The target is the ApaG domain protein from Conexibacter: MEADLLLCDHAEAINGKLYIMGAAWNLLQAPEQAITIALAIVVKVAWDEADTSHELIAELLDADGERIVMNGEPVAPSGRFELGRPTGVKPGSTLNMPLAFNLSGLVLGVGQYEWRLTIDGDPVARAPFAVVDPVAAV

The starting antibody Fv, with its heavy chain (HC) and light chain (LC) each numbered sequentially: VH: EVKLQESGGGLVQPGGSMKLSCVASGFEFKDYGMSWVRQSPEKGLEWVAEIKSKSKGSATHYAESVKGKFIISRDDSKSRLYLQMNSLRAEDTGIYYCVLQQYYFDGMKYWGQGTSVTVSS VL: DIQLTQSPAFMAASPGEKVTITCSVSSSISTESLHWYQQKSETSPKPWIYGAIFEQSGVPVRFSGSGSGTSYSLTISSMEAEDAATYYCQQGNSAPYTFGGGTKLEIK

A model of the two together, with the target as the first chain:
Amino acid sequence: MEADLLLCDHAEAINGKLYIMGAAWNLLQAPEQAITIALAIVVKVAWDEADTSHELIAELLDADGERIVMNGEPVAPSGRFELGRPTGVKPGSTLNMPLAFNLSGLVLGVGQYEWRLTIDGDPVARAPFAVVDPVAAV
Amino acid sequence: EVKLQESGGGLVQPGGSMKLSCVASGFEFKDYGMSWVRQSPEKGLEWVAEIKSKSKGSATHYAESVKGKFIISRDDSKSRLYLQMNSLRAEDTGIYYCVLQQYYFDGMKYWGQGTSVTVSS
Amino acid sequence: DIQLTQSPAFMAASPGEKVTITCSVSSSISTESLHWYQQKSETSPKPWIYGAIFEQSGVPVRFSGSGSGTSYSLTISSMEAEDAATYYCQQGNSAPYTFGGGTKLEIK
Repeated sequence: MEADLLLCDHAEAINGKLYIMGAAWNLLQAPEQAITIALAIVVKVAWDEADTSHELIAELLDADGERIVMNGEPVAPSGRFELGRPTGVKPGSTLNMPLAFNLSGLVLGVGQYEWRLTIDGDPVARAPFAVVDPVAAV
Repeated sequence: EVKLQESGGGLVQPGGSMKLSCVASGFEFKDYGMSWVRQSPEKGLEWVAEIKSKSKGSATHYAESVKGKFIISRDDSKSRLYLQMNSLRAEDTGIYYCVLQQYYFDGMKYWGQGTSVTVSS
Repeated sequence: DIQLTQSPAFMAASPGEKVTITCSVSSSISTESLHWYQQKSETSPKPWIYGAIFEQSGVPVRFSGSGSGTSYSLTISSMEAEDAATYYCQQGNSAPYTFGGGTKLEIK
């Protein structure tokens, strides 16, 4: 199973479409307060993977590959999904499932980070980014 | 560990007033929006009011059924949430919950045990 | 205001049966804004499923969520006695953050 993952400022998944604002960045200036990071995801479900249950995990990792923990809880939304086969679609078609996560309350220091998307235990997408010290001489 | 504890419920006559309190611990209270949710046999679960975090100006929003009657407020220095309820009617009877949303996407993640409010003559 | 209609209001299921509870939303919402809660007698609601498909910590794998736009469901693949509870859907898309009327699920 394949997926696309894009970092953005805001995303919504409505009626099979993604609505994405402020996308394609991979650098953040160190924030003064808690921030929001959004994930826009398209899961590409093969026809023979439809009508079965799958596990999805999106996890935020530091430079050492350890999960970021906020308020004693890992930043790792996870769940199980099952995509049905729509009527009138040719067997063998790939089916797209859009997902959006708007993750608020994140406090990140200067460093290297990565969002990693895993489906059924297999890594399927990653989005690395860096938080940089504000350039005081700028 | 996040903990929310409501108090201040009880019996009140129609037209009366009551102030609910919620004590919060285990997180940086000022950084989170808070809500009150009530439950009755007739209406089930009903969101009542929210107050945004300090960084969002502590902005308030109300359900139409309580607008003009209820006032949500917060004291960030004491980690307390309040609900001032005025002009109470029988339909305001229910269990009132203090709730917290930890992340934008996770819904009403932490709930208190609730405090019972009965509006009866 | 966004109205949520749950169906059925009541149901009973035997151990091992598949259970499906539906939530119809009066206008399209972002899938991330649809949540499910489990409530047992004399306790506060417990967060159960968030963002339509994601399980809260400790939720058994037999629970799953699905849907988008205006139509959402919660499924139990194989009913167990401990799953008897009332289930509520809720939208966090826009204030007022409305709830469904609940589905009371009993074990046969």

All structures and changes in binding described here are computed predictions, not laboratory measurements.

## Trial 1: HC Y32N

What happens when HC Y32N trades a ring in CDR-H1 for a small amide? Predicted affinity stays about the same, and the starting sequence remains the working design. HC Tyr32 hydrogen-bonds to target Asn71, whereas the new asparagine only grazes it, so that bond appears to contribute little.

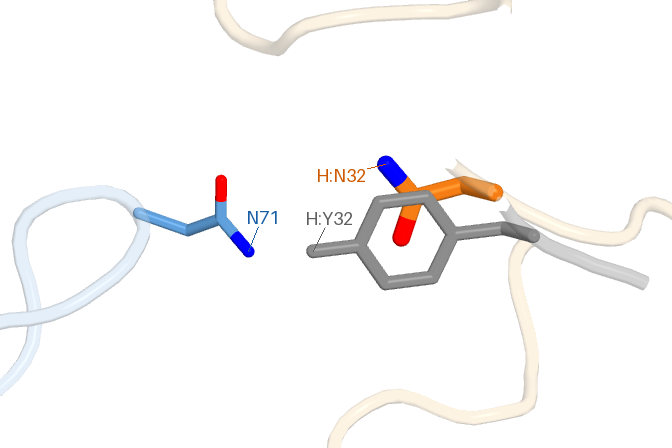
HC Y32N beside target Asn71, with the old side chain in gray, the new one in orange and the target in blue. Here and below, any dashes link polar atoms that lie close in one sampled model; the discussion ignores those that don't recur across predictions.

## Trial 2: HC Y103I, LC E32D and I53T

How does the design respond to smaller side chains, with HC Y103I in CDR-H3, LC E32D in CDR-L1 and LC I53T in CDR-L2? The modelled interaction gets far weaker, and the set is dropped.

In the working design, HC Tyr103 rests on target Met70, and LC Glu32 hydrogen-bonds to the side chain and backbone of target Asn102. LC Ile53 pairs backbones with target Arg80 and lies against Phe81 and Leu99, hydrophobic neighbors that may suit threonine poorly. The variant cannot be placed reliably, however, and no single substitution can be blamed.

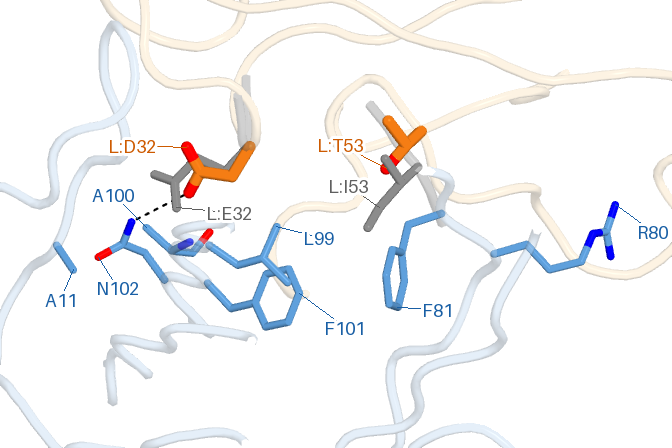
LC E32D and I53T with target Arg80, Phe81, Leu99 and Asn102.

## Trial 3: LC E32L and I53F

What about hydrophobic replacements at the same light-chain positions, LC E32L and I53F? Predicted affinity is far lower, so the working design stands. No dependable arrangement of the complex emerges, leaving the new contacts unknown. Leucine cannot make the glutamate's side-chain hydrogen bonds to target Asn102, but this trial alone cannot separate that loss from the effect of the ring.

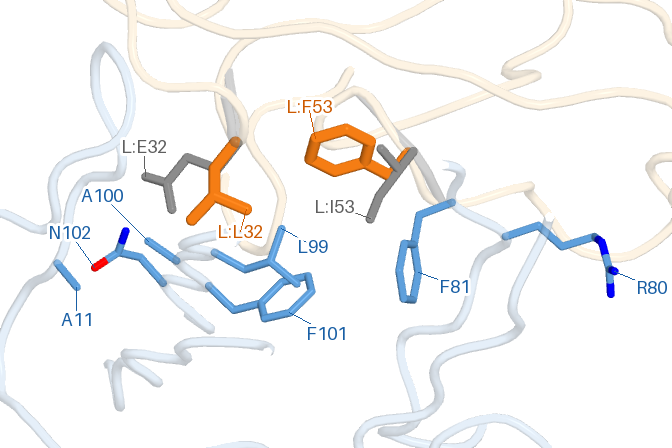
LC E32L and I53F, overlaid on the earlier pose, with target Phe81, Leu99 and Asn102.

## Trial 4: HC D31L, LC I53F

Suppose LC I53F comes instead with HC D31L in CDR-H1: what then? The modelled interaction gets stronger, and both substitutions enter the working design.

HC Asp31 has no stable contact, while leucine brushes target Val107. LC Phe53 keeps target Leu99 but lacks the isoleucine's contacts with Arg80 and Phe81. These contacts do not readily explain the gain, and the credit cannot be divided. Since phenylalanine is tolerated here, LC E32L becomes the likelier culprit in trial 3.

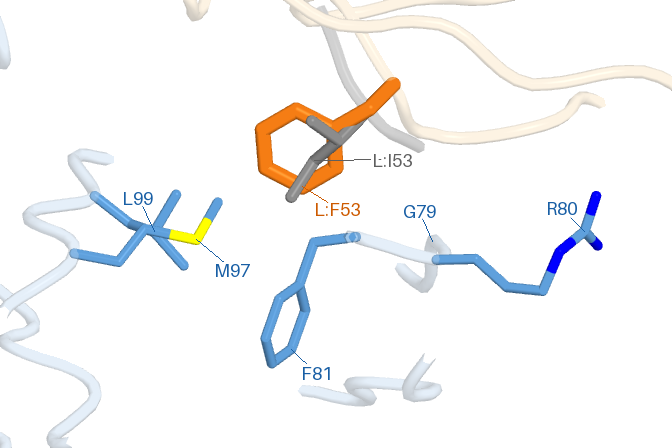
LC I53F with target Arg80, Phe81, Met97 and Leu99.

## Trial 5: HC F27Y, LC F53V

Which way do things go when HC F27Y adds a hydroxyl in CDR-H1 and LC F53V removes the new ring? Predicted affinity is lower, and neither is kept.

Either ring at HC position 27 lies against target Asn71. LC Val53 touches target Phe81 in place of Leu99, perhaps for lack of reach. CDR-H3 also rearranges its contacts: HC Tyr104 exchanges target Pro77 and Leu103 for Asn102, and HC Tyr110 loses a hydrogen bond to target Glu73. The cost may therefore be spread across the interface.

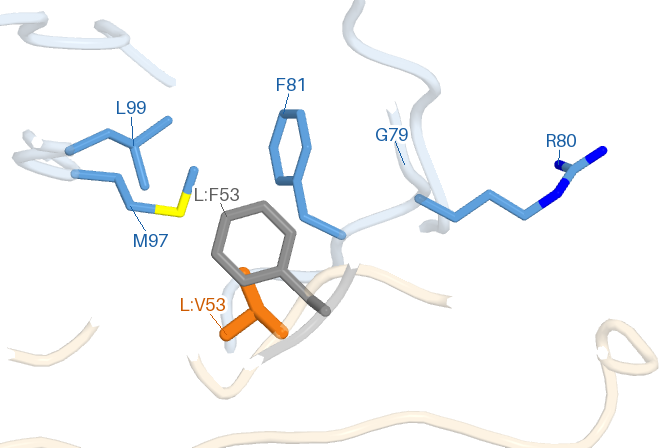
LC F53V with target Phe81, Met97 and Leu99.

## Trial 6: HC Y103W, LC E32N

What comes of a larger ring, HC Y103W, together with a short neutral amide, LC E32N? The modelled interaction is essentially unchanged, and the working design stays.

HC Tyr103 by now lies against target Val75 and Gly105 and shares a backbone hydrogen bond with Ser104. Tryptophan keeps Val75 and that bond, and reaches Leu106. LC Asn32 gives up the hydrogen bonds to target Asn102 and rests on Ala100. Either both substitutions are neutral or their effects cancel.

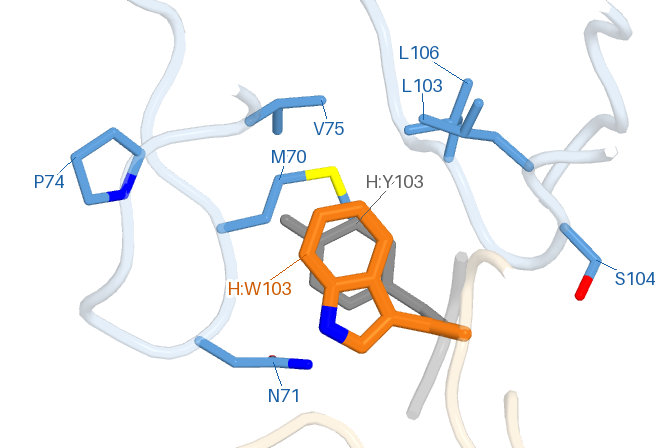
HC Y103W with target Met70, Val75, Ser104 and Leu106.

## Trial 7: HC Q102K

What does a positive charge in CDR-H3, HC Q102K, do by itself? It makes the modelled interaction far weaker, so glutamine stays.

HC Gln102 has no lasting contact, and lysine only skims target Ser104. Yet the antibody shifts on the target, and HC Tyr104 comes away from target Pro77 and Leu103. The charge or extra length probably disturbs how the loop sits, a reminder that a residue can matter without touching the target.

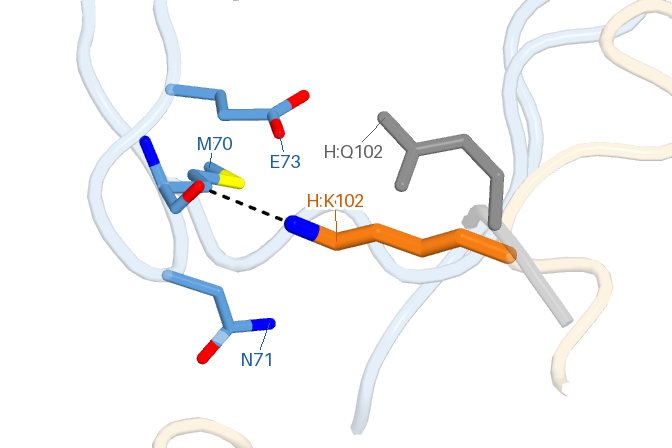
HC Q102K with target Met70, Asn71 and Glu73.

## Trial 8: HC Y103I, LC S30T

How do two beta-branched residues fare, HC Y103I and, in CDR-L1, LC S30T? Predicted affinity comes out lower, and the pair is set aside.

HC Ile103 meets target Met70 and Asn71 instead of Val75 and Gly105. LC Thr30 stays against target Glu12 but loses the serine's hydrogen bond to the Ala13 backbone, and neighboring LC Thr31 loses its backbone pairing with that same alanine. Branching close to the main chain may be awkward at either site.

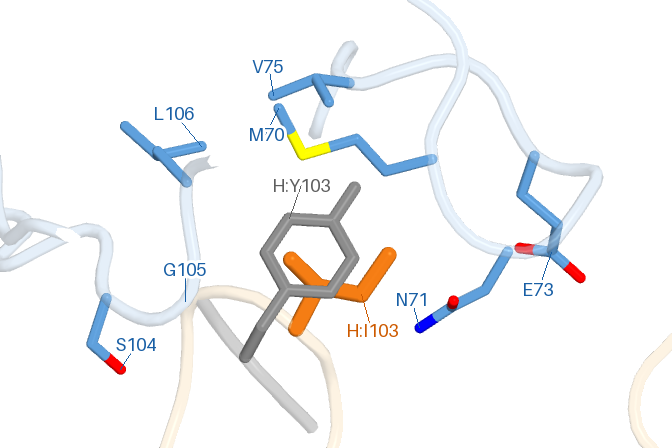
HC Y103I with target Met70, Asn71, Val75 and Gly105.

## Trial 9: HC Y103F and Y110W, LC E32Q

What should we expect from the conservative substitutions HC Y103F and Y110W in CDR-H3, plus LC E32Q? Predicted affinity is higher, and all three join the working design.

Without the hydroxyl, HC Phe103 settles among target Met70, Val75 and Leu106, a nonpolar group, and keeps the backbone bond to Ser104. HC Trp110 leans on target Asn71, where tyrosine bonds to Glu73. LC Gln32 leaves target Asn102 to lie along Leu99, Ala100 and Phe101, hydrogen-bonding to the Ala100 backbone. Shedding a hydroxyl and a charge plausibly suits these hydrophobic surfaces, though no substitution is tested alone.

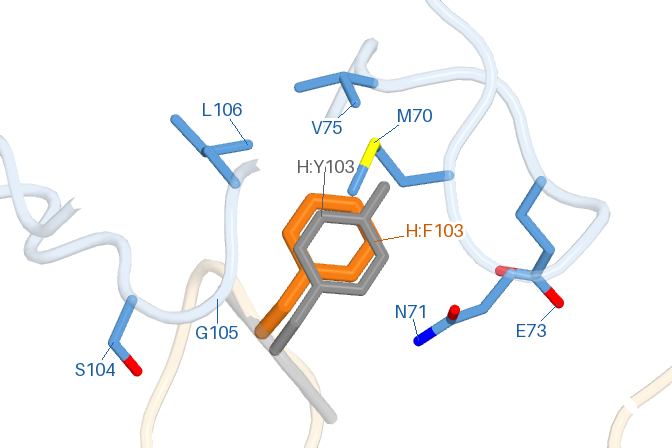
HC Y103F with target Met70, Val75, Ser104 and Leu106.

## Trial 10: LC Q32L, Y50Q and F54L

Where does LC Q32L lead when combined with LC Y50Q in the framework and LC F54L in CDR-L2? To a far weaker modelled interaction, so none is carried forward.

LC Leu32 cannot make the glutamine's hydrogen bond to target Ala100, and LC Gln50 loses the tyrosine's hold on target Pro77. LC Leu54 keeps target Phe101 and meets Gly79, but gives up Leu56, Pro77 and Ser78. Aromatic rings stack well against proline, so removing both may account for part of the loss.

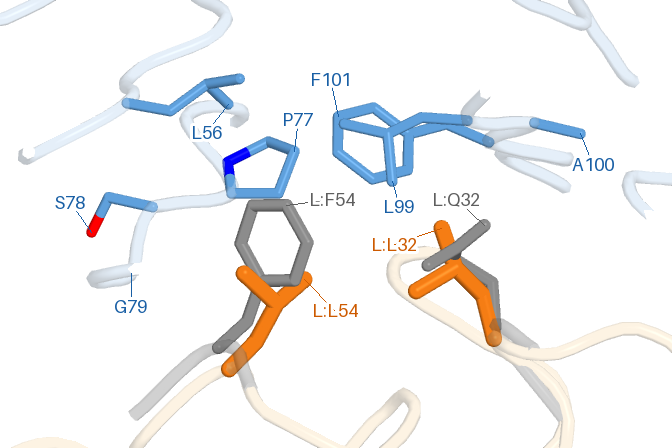
LC F54L and Q32L with target Leu56, Pro77, Ala100 and Phe101.

## Trial 11: HC F103I, LC S28W and S30T

What if HC F103I and LC S30T arrive with a bulky CDR-L1 substitution, LC S28W? Predicted affinity is much lower, and the working design is retained.

HC Ile103 loses target Val75 and Leu106, and its backbone bond moves from Ser104 to Gly105. LC Trp28 replaces a hydrogen bond to target Asn15 with contact against Ile14. LC Thr30 bonds to target Glu12 but again misses the Ala13 backbone. This echoes trial 8, although the isoleucine and threonine are once more tested together.

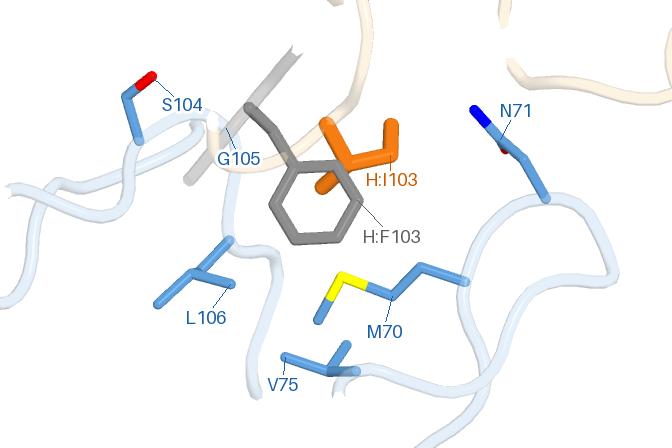
HC F103I with target Met70, Val75, Ser104, Gly105 and Leu106.

## Trial 12: HC Y104S and F105G

What is the effect of a less bulky, more flexible CDR-H3, made by HC Y104S and F105G? The modelled interaction becomes far weaker, and both rings stay.

In the working design, HC Tyr104 covers target Val75, Pro77 and Leu103, while HC Phe105 meets target Phe101. The variant has no trustworthy placement. Serine and glycine presumably leave this hydrophobic surface uncovered, and glycine may also loosen the loop.

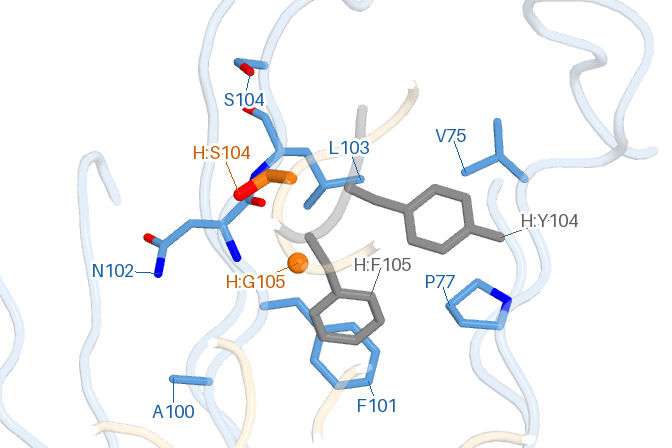
HC Y104S and F105G, overlaid on the earlier pose, with target Val75, Pro77, Phe101 and Leu103.

## Trial 13: HC Y104H, LC S28R and T31A

How about HC Y104H, alongside LC S28R and T31A in CDR-L1? Predicted affinity is far lower, and all three are discarded.

The variant's position on the target is uncertain, so only the old contacts can guide us. Histidine is smaller and more polar than the tyrosine covering target Pro77 and Leu103. LC Ser28 hydrogen-bonds to target Asn15, and LC Thr31 holds the target Ala13 backbone partly through a hydroxyl that alanine lacks. Any of these changes could contribute.

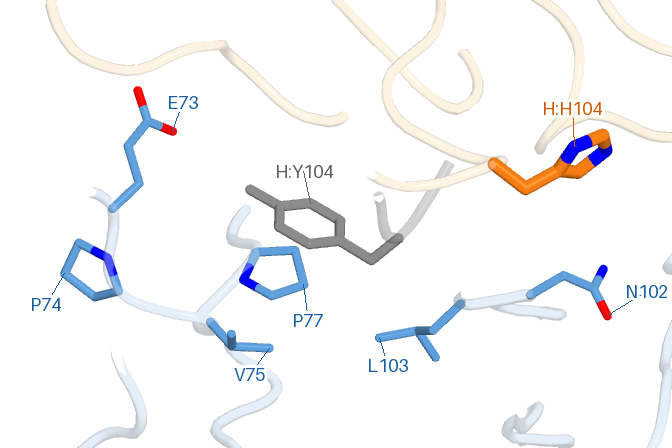
HC Y104H, overlaid on the earlier pose, with target Val75, Pro77 and Leu103.

## Trial 14: LC S30N

What follows when LC S30N alone swaps a hydroxyl for an amide? The modelled interaction gets stronger, and asparagine goes into the working design.

Like serine, LC Asn30 lies against target Glu12 and hydrogen-bonds to the Ala13 backbone. The gain belongs to this substitution, but the contacts do not explain it. The amide may offer better geometry for the bond that both threonine variants lose.

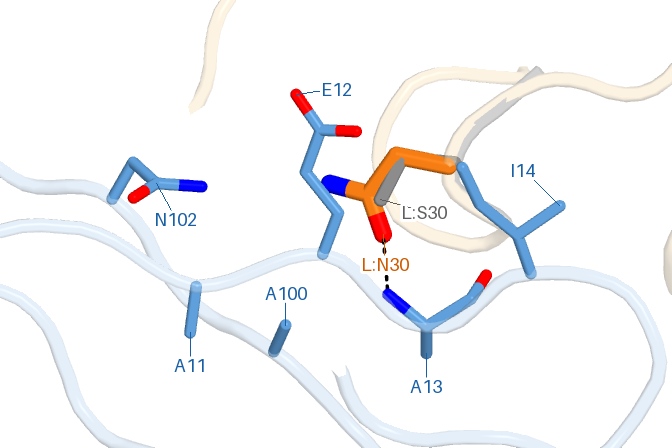
LC S30N with target Glu12, Ala13 and Ile14.

## Trial 15: HC L31D, LC F54W

What happens if HC L31D restores the original aspartate while LC F54W enlarges a ring? The result is a much lower predicted affinity, and neither is adopted.

HC Asp31 loses the contact that leucine now makes with target Ala34. LC Trp54 keeps target Leu56, Pro77 and Ser78 but loses Phe101, while LC Gln32 moves from target Leu99 and Ala100 to Asn102. Tryptophan may be too large for this spot, though the returning charge could also be responsible.

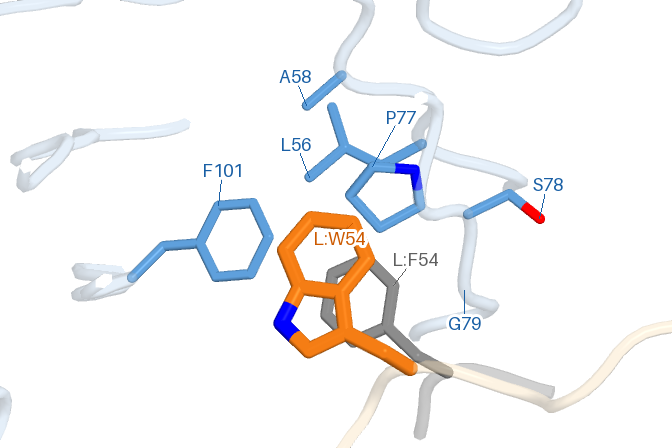
LC F54W with target Leu56, Pro77, Ser78 and Phe101.

## Trial 16: HC G26E

How does a negative charge in CDR-H1, HC G26E, play out? Predicted affinity holds roughly level, and the working design keeps its glycine. HC Gly26 makes only glancing contact with target Asn71, and glutamate finds no steady partner, which suggests a peripheral position.

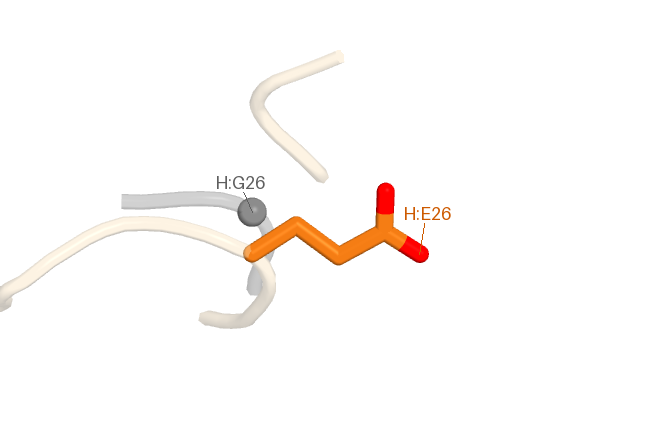
HC G26E, with no target residue close enough to be drawn.

## The final design

The best design is that of trial 14, with a predicted affinity far higher than at the start and a confidently modelled interface. It carries HC D31L, Y103F and Y110W with LC S30N, E32Q and I53F: VH: EVKLQESGGGLVQPGGSMKLSCVASGFEFKLYGMSWVRQSPEKGLEWVAEIKSKSKGSATHYAESVKGKFIISRDDSKSRLYLQMNSLRAEDTGIYYCVLQQFYFDGMKWWGQGTSVTVSS VL: DIQLTQSPAFMAASPGEKVTITCSVSSSINTQSLHWYQQKSETSPKPWIYGAFFEQSGVPVRFSGSGSGTSYSLTISSMEAEDAATYYCQQGNSAPYTFGGGTKLEIK

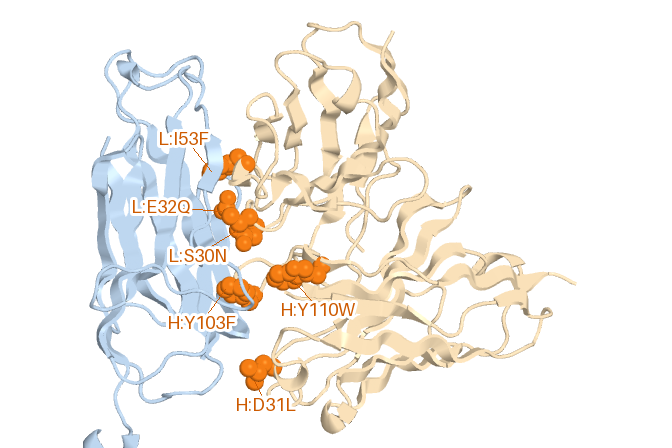
The whole final complex, with the target in pale blue, the binder in pale orange and the side chains that differ from the start as orange spheres.

So what does this target want from a binder? The predictions favor aromatic rings over its hydrophobic surface: HC Phe103 against target Met70, Val75 and Leu106; HC Tyr104 and Phe105 with LC Tyr50 and Phe54 around target Pro77, Phe101 and Leu103; and LC Phe53 beside target Phe81 and Leu99. HC Leu31 adds a nonpolar contact with target Ala34.

In CDR-L1 they favor neutral hydrogen-bonding side chains, with LC Ser28 reaching target Asn15, LC Asn30 and Thr31 the backbone of target Ala13, and LC Gln32 the backbone of target Ala100. Salt bridges join HC Lys109 to target Glu73 and LC Glu55 to target Arg80, though no trial tests them. HC positions 26 and 32 tolerate the substitutions tried.

The predictions argue most directly against lysine at HC 102. With less certainty, because these substitutions come in combinations, they also disfavor stripping the rings around target Pro77, isoleucine at HC 103, threonine at LC 30, leucine at LC 32, small side chains at LC 53, and either shrinking or enlarging LC Phe54.